# An antibody Fv against antibiotic biosynthesis monooxygenase, mutant by mutant

Our starting design is an antibody Fv that sits across a helical stretch of its target and the loop and strand that follow. The target is antibiotic biosynthesis monooxygenase from Pseudomonadota.

Target: MSKQITVLAIARAKPGMEAELGKRLLAMVEPSRTEEGCISYDMHQSNEDPAVWMAYETWRSDEDLTLHFEKPYLRAFAETAEEVVAEPINIQKFSIKS

Starting design: VH: QVQLQQSGPRLVRPSQTLSLTCAISGDSITRKFKDWSWIRQSPSRGLEWLGRTSFLKGWTNYYAVSVKSRITVNPDTSRNQFTLQLNSVTPEDTALYYCARLNGLYNGSNTVDYWGQGTLVTVSS VL: QSALTQPASVSGSPGQSITISCTGTSSDFPYLNGVSWYQQHPDKAPKVLLYDGFIRASGVSSRFSGSKSGNTASLTISGLQAEDQADYHCSSLTSDGNIVFGGGTKLTVL

Modelled complex:
């Protein structure tokens, strides 16, 4: 049985790349929302540190999340991410327990 | 196209130091979110990761517990290469040695995306 | 560090699907994206099939897919072909920053 997955993805911009990282992250929002397995996809910027961005995502299944990471726009982002991120992107997966 | 070219001696005497070099073309050893690693393979133990070095906020090294008292992995930015030094070798260190590039863009991701050609090193007197 | 557990061998006929398991402890699999799969033909270096347990490397057939449930990762090969005959390895990044490999699985296509 497929199980719904919540994803938190946190990225930190290099100094001077805060706006460029945000631009690239925001460009993925609409394409991601059109994926059949995407329940929700909301991009956030930290109120405390503008270099920090967070995607809060809900996916229909782990398999659908896998398909998402294989999308060309995701691969394109990943291939050039070193230009804009300061550290490894923190991706964590959760299951609803309530 | 990234290529990893290995060099070094194929026969090492017991108690000596095994030294191998991995030259990188098509990429920079200081490429962020890439780790540079040594892995060996033997019939009895299969693939065994030995250690890695990475450049993010400076050089950081990680070594497998089984060899950490004997191993050093050294980057050389001027030659765009990295080396393995394994001290005090015994015949149990006989193996096919690979250098490798690891992808570390995401937390918890250290997937080997490029392997060197392999160097069979025999430790015997 | 103990190796991840894989079956020593599996076999299948052309056109069938097979699954190779890779089992560890919770400390062997602390991350969603820490598991990877490699194919190794005789006398060749391994090559990556799946990044992070589920992302196919460029040029890898969609016949290869990965999944993970609890402390077991699985590689599935559908539509088995003669060229799939090889050794298959899994790996994981452990919580202490080490990389651990499975013992390897020899796939024979009959």

All structures here are computed, and every verdict on binding comes from a predicted score rather than a measurement. HC and LC mark the antibody's heavy and light chains, numbered sequentially rather than by an antibody scheme.

In CDR-H1, HC Arg31 forms a salt bridge with target Glu82, while HC Phe33 lies against that glutamate and the loop from Val85 to Pro88. In CDR-H3, HC Leu105 rests on target Ala78 and Ala81, and HC Tyr106 on target Ile89 and Ile91. The backbones of HC Leu105 and HC Asn107 hydrogen-bond to that of target Ile89.

Across on the light chain, LC Leu32 meets target Lys93, LC Phe54 and LC Ile55 lean on target Phe69, and LC Arg56 pairs with target Glu70. This is our first working design, the best so far, on which each mutant is built and against which it is judged.

## HC Asn107Lys and LC Phe54Arg

We begin with HC Asn107Lys and LC Phe54Arg, which together are predicted to stabilize the complex greatly. LC Phe54 lies against target Thr66 and Phe69. The arginine instead forms salt bridges with target Asp62 and Glu63 and hydrogen-bonds to Thr66, though it comes near the like charge of target Lys93. HC Lys107 keeps the backbone pairing with target Ile89 but loses the asparagine's hydrogen bonds to target Asn90 and Ile91.

Matching the acidic patch is a plausible source of the gain, but neither mutation is tested alone. Both enter the working design.

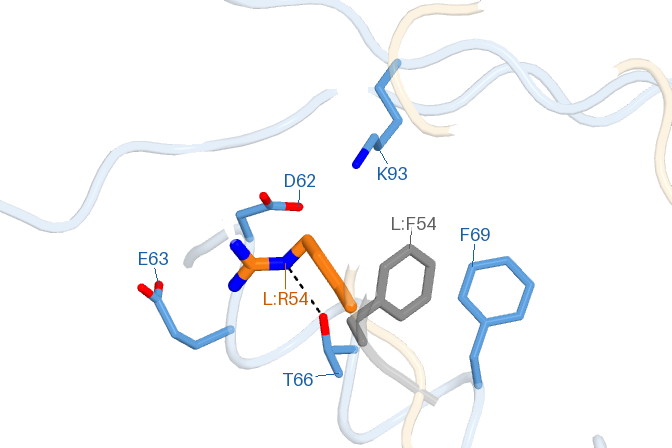
LC Phe54Arg, with the old side chain in gray, the new one in orange, and target Asp62, Glu63, Thr66, Phe69 and Lys93 in blue. The close-ups each come from a single predicted structure, whose polar contacts are dashed; the text goes by what most predictions agree on, which may be fewer bonds.

## HC Leu105Val

HC Leu105Val gives a far poorer predicted binder. The leucine nestles against target Ala78, Ala81 and Ile89, whereas with valine the antibody cannot be placed reliably. Valine is shorter and branches next to the backbone, so it may fail to reach this nonpolar surface. We keep leucine.

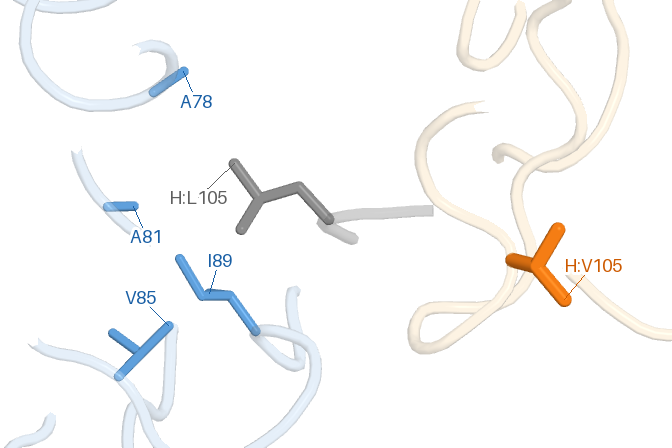
HC Leu105Val, overlaid on the earlier design's pose, with target Ala78, Ala81, Val85 and Ile89.

## HC Arg31Ser

Next comes HC Arg31Ser, which the calculation strongly disfavors. In the working design, the arginine pairs with target Glu82 and hydrogen-bonds to the backbone of target Glu79. The mutant yields no trustworthy structure, but we can infer that a short, neutral serine would not replace that salt bridge. Arginine stays.

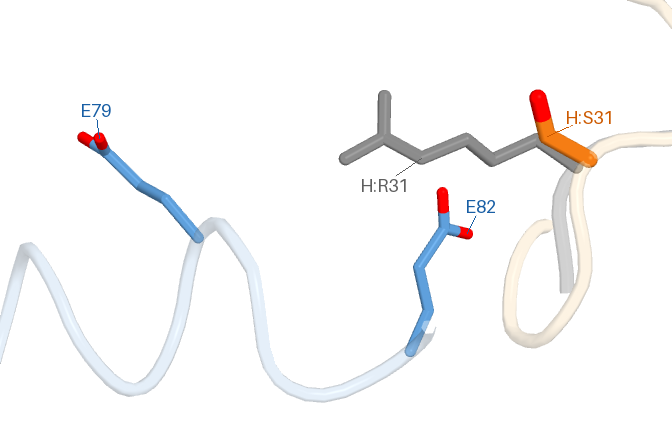
HC Arg31Ser, placed on the earlier design's pose, beside target Glu79 and Glu82.

## HC Lys32His and HC Phe33Val

Combining HC Lys32His with HC Phe33Val is expected to hurt a great deal. Beforehand, the backbone of HC Lys32 hydrogen-bonds to target Glu82, and HC Phe33 covers target Glu82, Val85, Glu87 and Pro88. Afterward, the binding arrangement is uncertain. Losing the broad aromatic ring could explain this, although the histidine may share the blame. Neither mutation is kept.

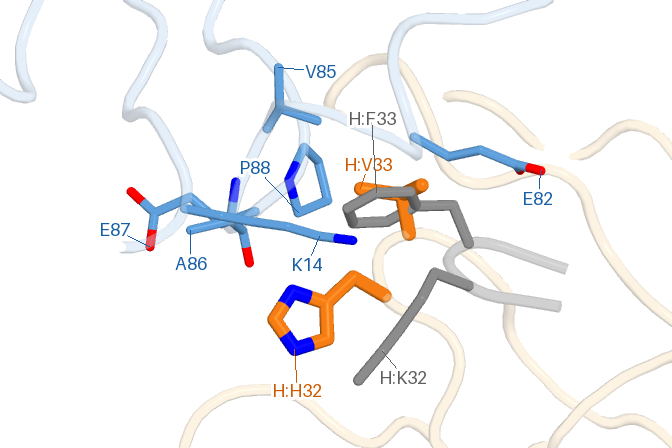
HC Phe33Val and HC Lys32His, with target Lys14, Glu82 and Val85 through Pro88.

## HC Leu105Phe

The HC Leu105Phe mutant is far inferior by the score. Yet the ring keeps the leucine's partners, preserves the backbone bond to target Ile89 and also reaches target Phe77. Elsewhere, HC Arg31 loses its hydrogen bond to target Glu79. These contacts do not readily explain so large a drop, though a rigid ring may fit the site less comfortably. Leucine remains.

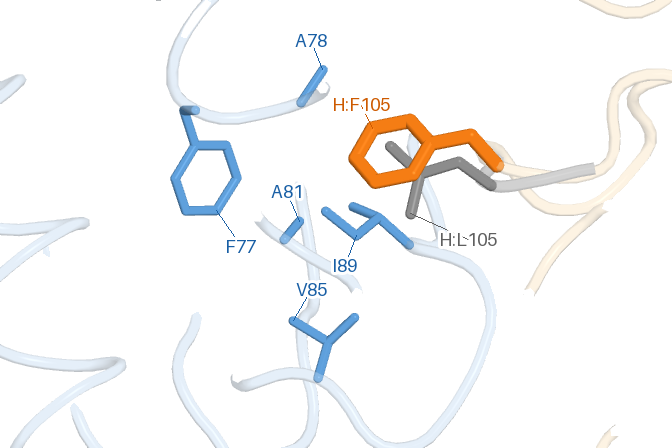
HC Leu105Phe among target Phe77, Ala78, Ala81, Val85 and Ile89.

## LC Ala57Glu

LC Ala57Glu is predicted to destabilize the complex severely. The alanine only grazes target Arg75, and the glutamate finds no lasting partner, so an opposite charge nearby does not guarantee a salt bridge. LC Arg54 is also no longer close to target Lys93, which hardly sounds harmful. The contacts leave this result unexplained, and we retain alanine.

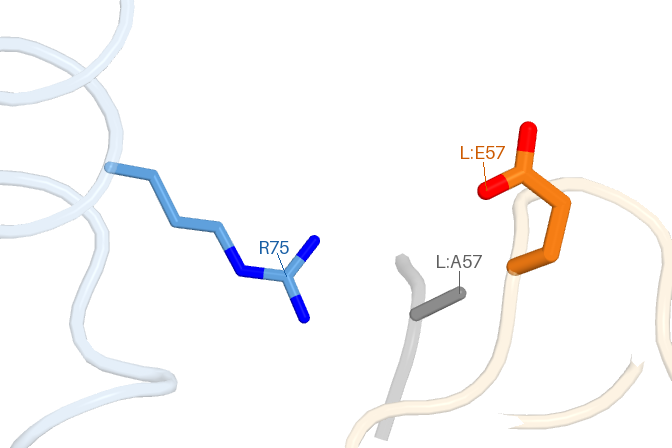
LC Ala57Glu shown with target Arg75.

## LC Leu32Glu

In CDR-L1, LC Leu32Glu is favored by the calculation. In the current working design the leucine has no consistent contact with the target, while the glutamate settles against target Lys93. The close approach between that lysine and LC Arg54 also disappears. No salt bridge is seen, but a negative charge probably suits this positive neighborhood. LC Glu32 joins the working design.

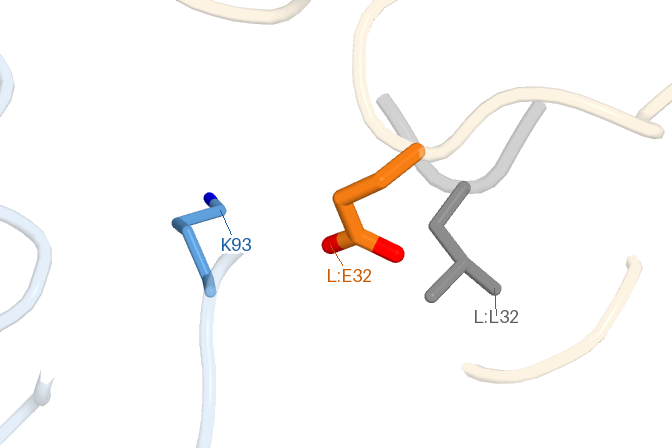
LC Leu32Glu shown with target Lys93.

## LC Ser58Thr

With LC Ser58Thr, the score is essentially unchanged. Serine and threonine both merely brush target Arg75, so the extra methyl group seems to have little to do. LC Arg54 comes near target Lys93 again, at no evident cost. We stay with serine.

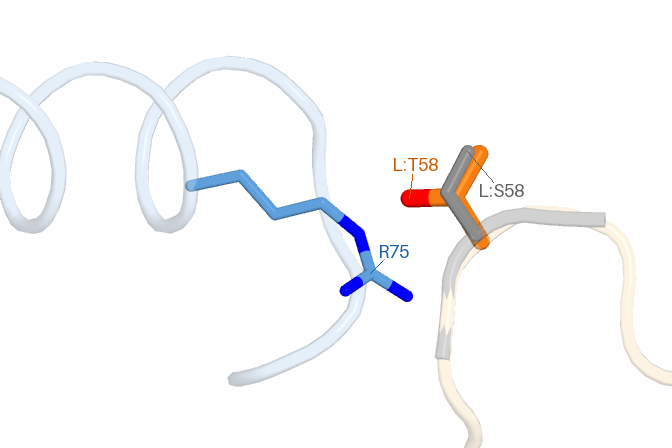
LC Ser58Thr alongside target Arg75.

## LC Glu32Tyr

LC Glu32Tyr makes a poorer predicted binder. Tyrosine lies against target Lys93 as glutamate does, while LC Tyr51 loses a hydrogen bond to target Arg75. Simply touching the lysine appears insufficient, and the missing charge, the lost bond or both may matter. Glutamate holds its place.

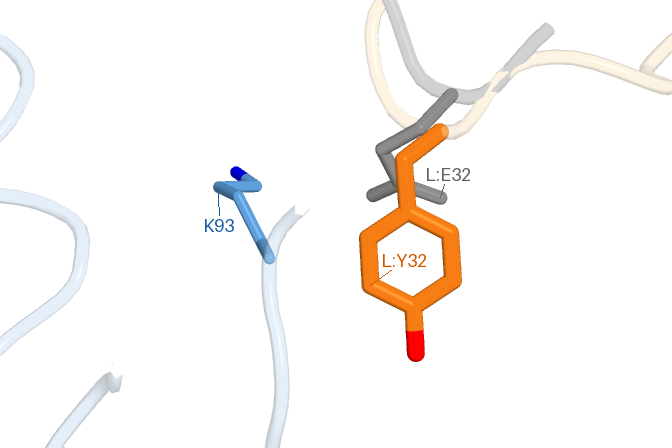
LC Glu32Tyr next to target Lys93.

## HC Leu105Tyr

Back in CDR-H3, HC Leu105Tyr is heavily disfavored by the calculation. Tyrosine keeps the contact with target Ala78 and the backbone bond to Ile89, and adds a hydrogen bond to target Glu79. However, it gives up leucine's packing against target Ala81 and Ile89. Taken with valine and phenylalanine, this suggests a site matched to the size and shape of leucine, which we keep.

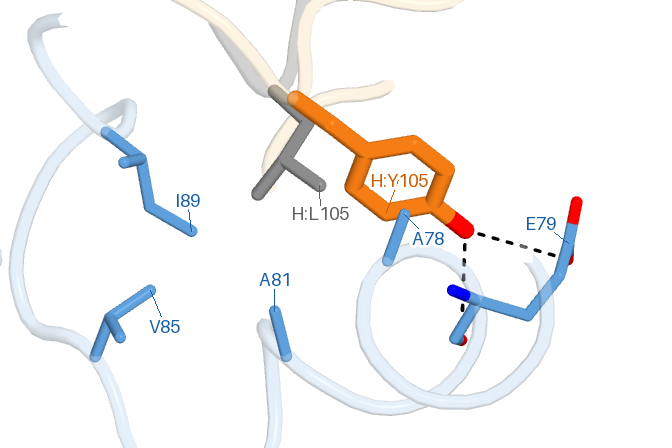
HC Leu105Tyr with target Ala78, Glu79, Ala81, Val85 and Ile89.

## HC Asn110Leu

HC Asn110Leu is expected to help. Neither residue makes a persistent contact with the target, and the only change at the interface is that HC Arg31 loses its hydrogen bond to target Glu79. The contacts therefore do not account for the gain, and an effect on the shape of CDR-H3 is only a guess. We carry HC Leu110 forward.

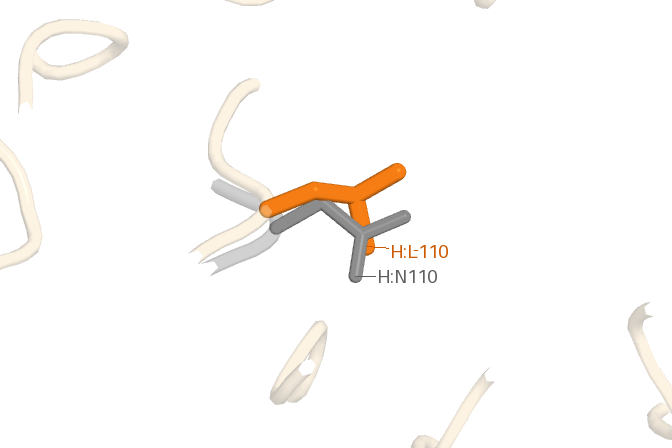
HC Asn110Leu, with no target residue near enough to be drawn.

## LC Glu32Gln and LC Ser58Trp

The mutant carrying LC Glu32Gln and LC Ser58Trp is inferior by the score. Glutamine trades packing against target Lys93 for a hydrogen bond to its backbone. Tryptophan, like serine, only skims target Arg75, and HC Lys32 loses its backbone bond to target Glu82. A preference for negative charge at LC position 32 would fit again, but we cannot separate the two mutations. Both are set aside.

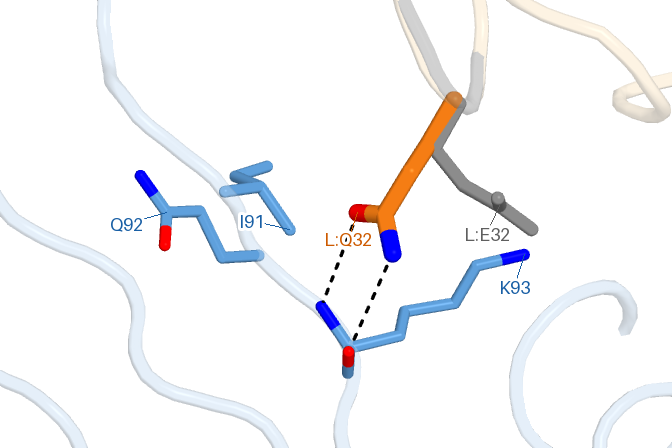
LC Glu32Gln with target Ile91, Gln92 and Lys93.

## HC Phe33Arg

For HC Phe33Arg, the prediction is a sharply destabilized complex. Phenylalanine spreads over target Glu82 and Val85 through Pro88, whereas the mutant has no dependable docked position. Despite the glutamates nearby, this surface seems to prefer a flat nonpolar ring to a positive charge, which also fits the earlier mutant containing valine here. Phenylalanine stays.

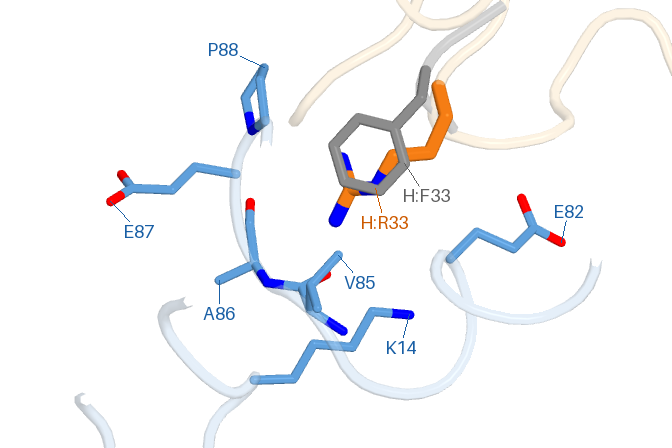
HC Phe33Arg, superimposed on the earlier design's pose, with target Lys14, Glu82 and Val85 through Pro88.

## HC Arg31Lys and LC Ile55Asp

Together, HC Arg31Lys and LC Ile55Asp produce a much poorer predicted binder. Lysine still touches target Glu82, but the salt bridge is gone. Where isoleucine rests on target Phe69 and Glu70, aspartate makes only glancing contact with target Thr66 and Phe69.

The neighbors change too. LC Arg54 loses its salt bridge to target Glu63, and LC Tyr51 and LC Arg56 lose hydrogen bonds to target Arg75 and Glu70, respectively. A carboxylate probably sits poorly against this acidic helix, but either mutation could drive the result, and we take neither.

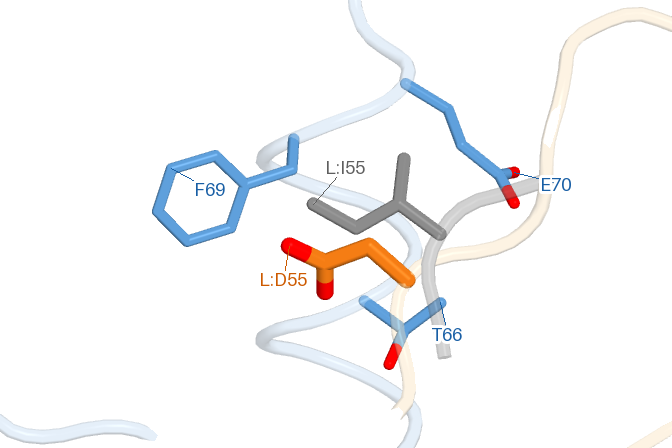
LC Ile55Asp with target Thr66, Phe69 and Glu70.

## LC Asn33Trp

LC Asn33Trp comes out about level in the calculation. Asparagine hydrogen-bonds to target Lys93, while tryptophan lies against target Phe69 and Ile91 and bonds to the latter's backbone. Meanwhile, LC Arg54 approaches target Lys93, and HC Lys32 loses its backbone bond to target Glu82. Gains and losses may cancel, and the working design keeps asparagine.

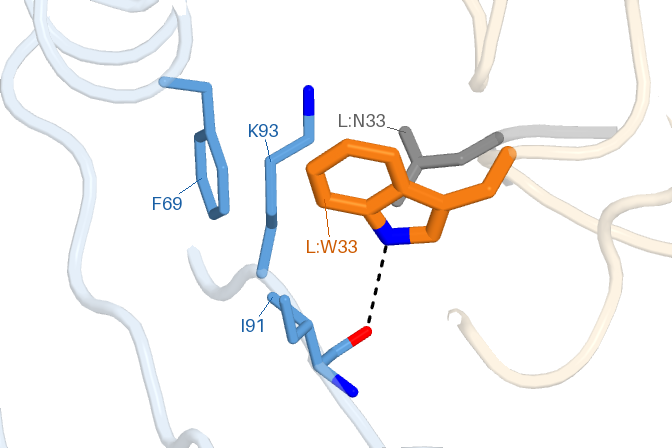
LC Asn33Trp with target Phe69, Ile91 and Lys93.

## The resulting design

The best design in this series carries HC Asn107Lys, HC Asn110Leu, LC Leu32Glu and LC Phe54Arg. It is a far better predicted binder than the start, and its interface is modelled with confidence.

Final design: VH: QVQLQQSGPRLVRPSQTLSLTCAISGDSITRKFKDWSWIRQSPSRGLEWLGRTSFLKGWTNYYAVSVKSRITVNPDTSRNQFTLQLNSVTPEDTALYYCARLNGLYKGSLTVDYWGQGTLVTVSS VL: QSALTQPASVSGSPGQSITISCTGTSSDFPYENGVSWYQQHPDKAPKVLLYDGRIRASGVSSRFSGSKSGNTASLTISGLQAEDQADYHCSSLTSDGNIVFGGGTKLTVL

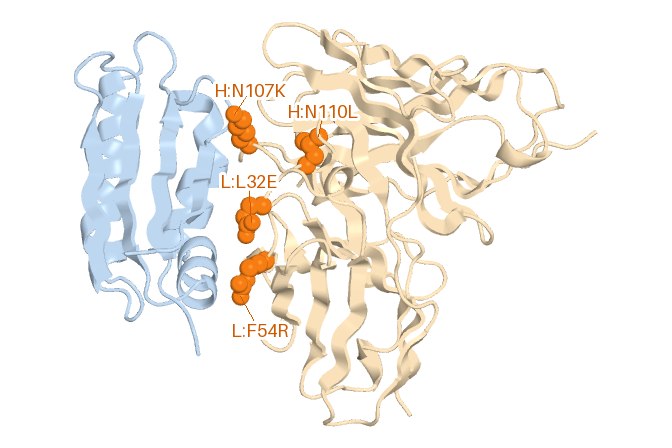
The whole final complex, with the target in pale blue, the antibody in pale orange and the side chains that differ from the start as orange spheres.

## What this target wants from a binder

The predictions favor closely fitted nonpolar contacts flanked by complementary charges. On the heavy chain, that means phenylalanine at HC 33 over the target's Val85 to Pro88 loop, leucine at HC 105 against target Ala78, Ala81 and Ile89, and arginine at HC 31 facing target Glu82. CDR-H3 pairs its backbone with target Ile89, and leucine is preferred to asparagine at HC 110 for reasons the contacts do not reveal.

On the light chain, the favored design presents LC Arg54 and LC Arg56 to target Asp62, Glu63 and Glu70, with LC Ile55 on target Phe69 and LC Glu32 beside target Lys93. Remember that the evidence for LC Arg54 is shared with HC Lys107.

The predictions argue against valine or aromatic rings at HC 105, removing the ring at HC 33 or the arginine at HC 31, and placing acids in CDR-L2, most clearly at LC 57. Nor do they reward new contacts as such, so judge each mutation by what it displaces as well as by what it touches.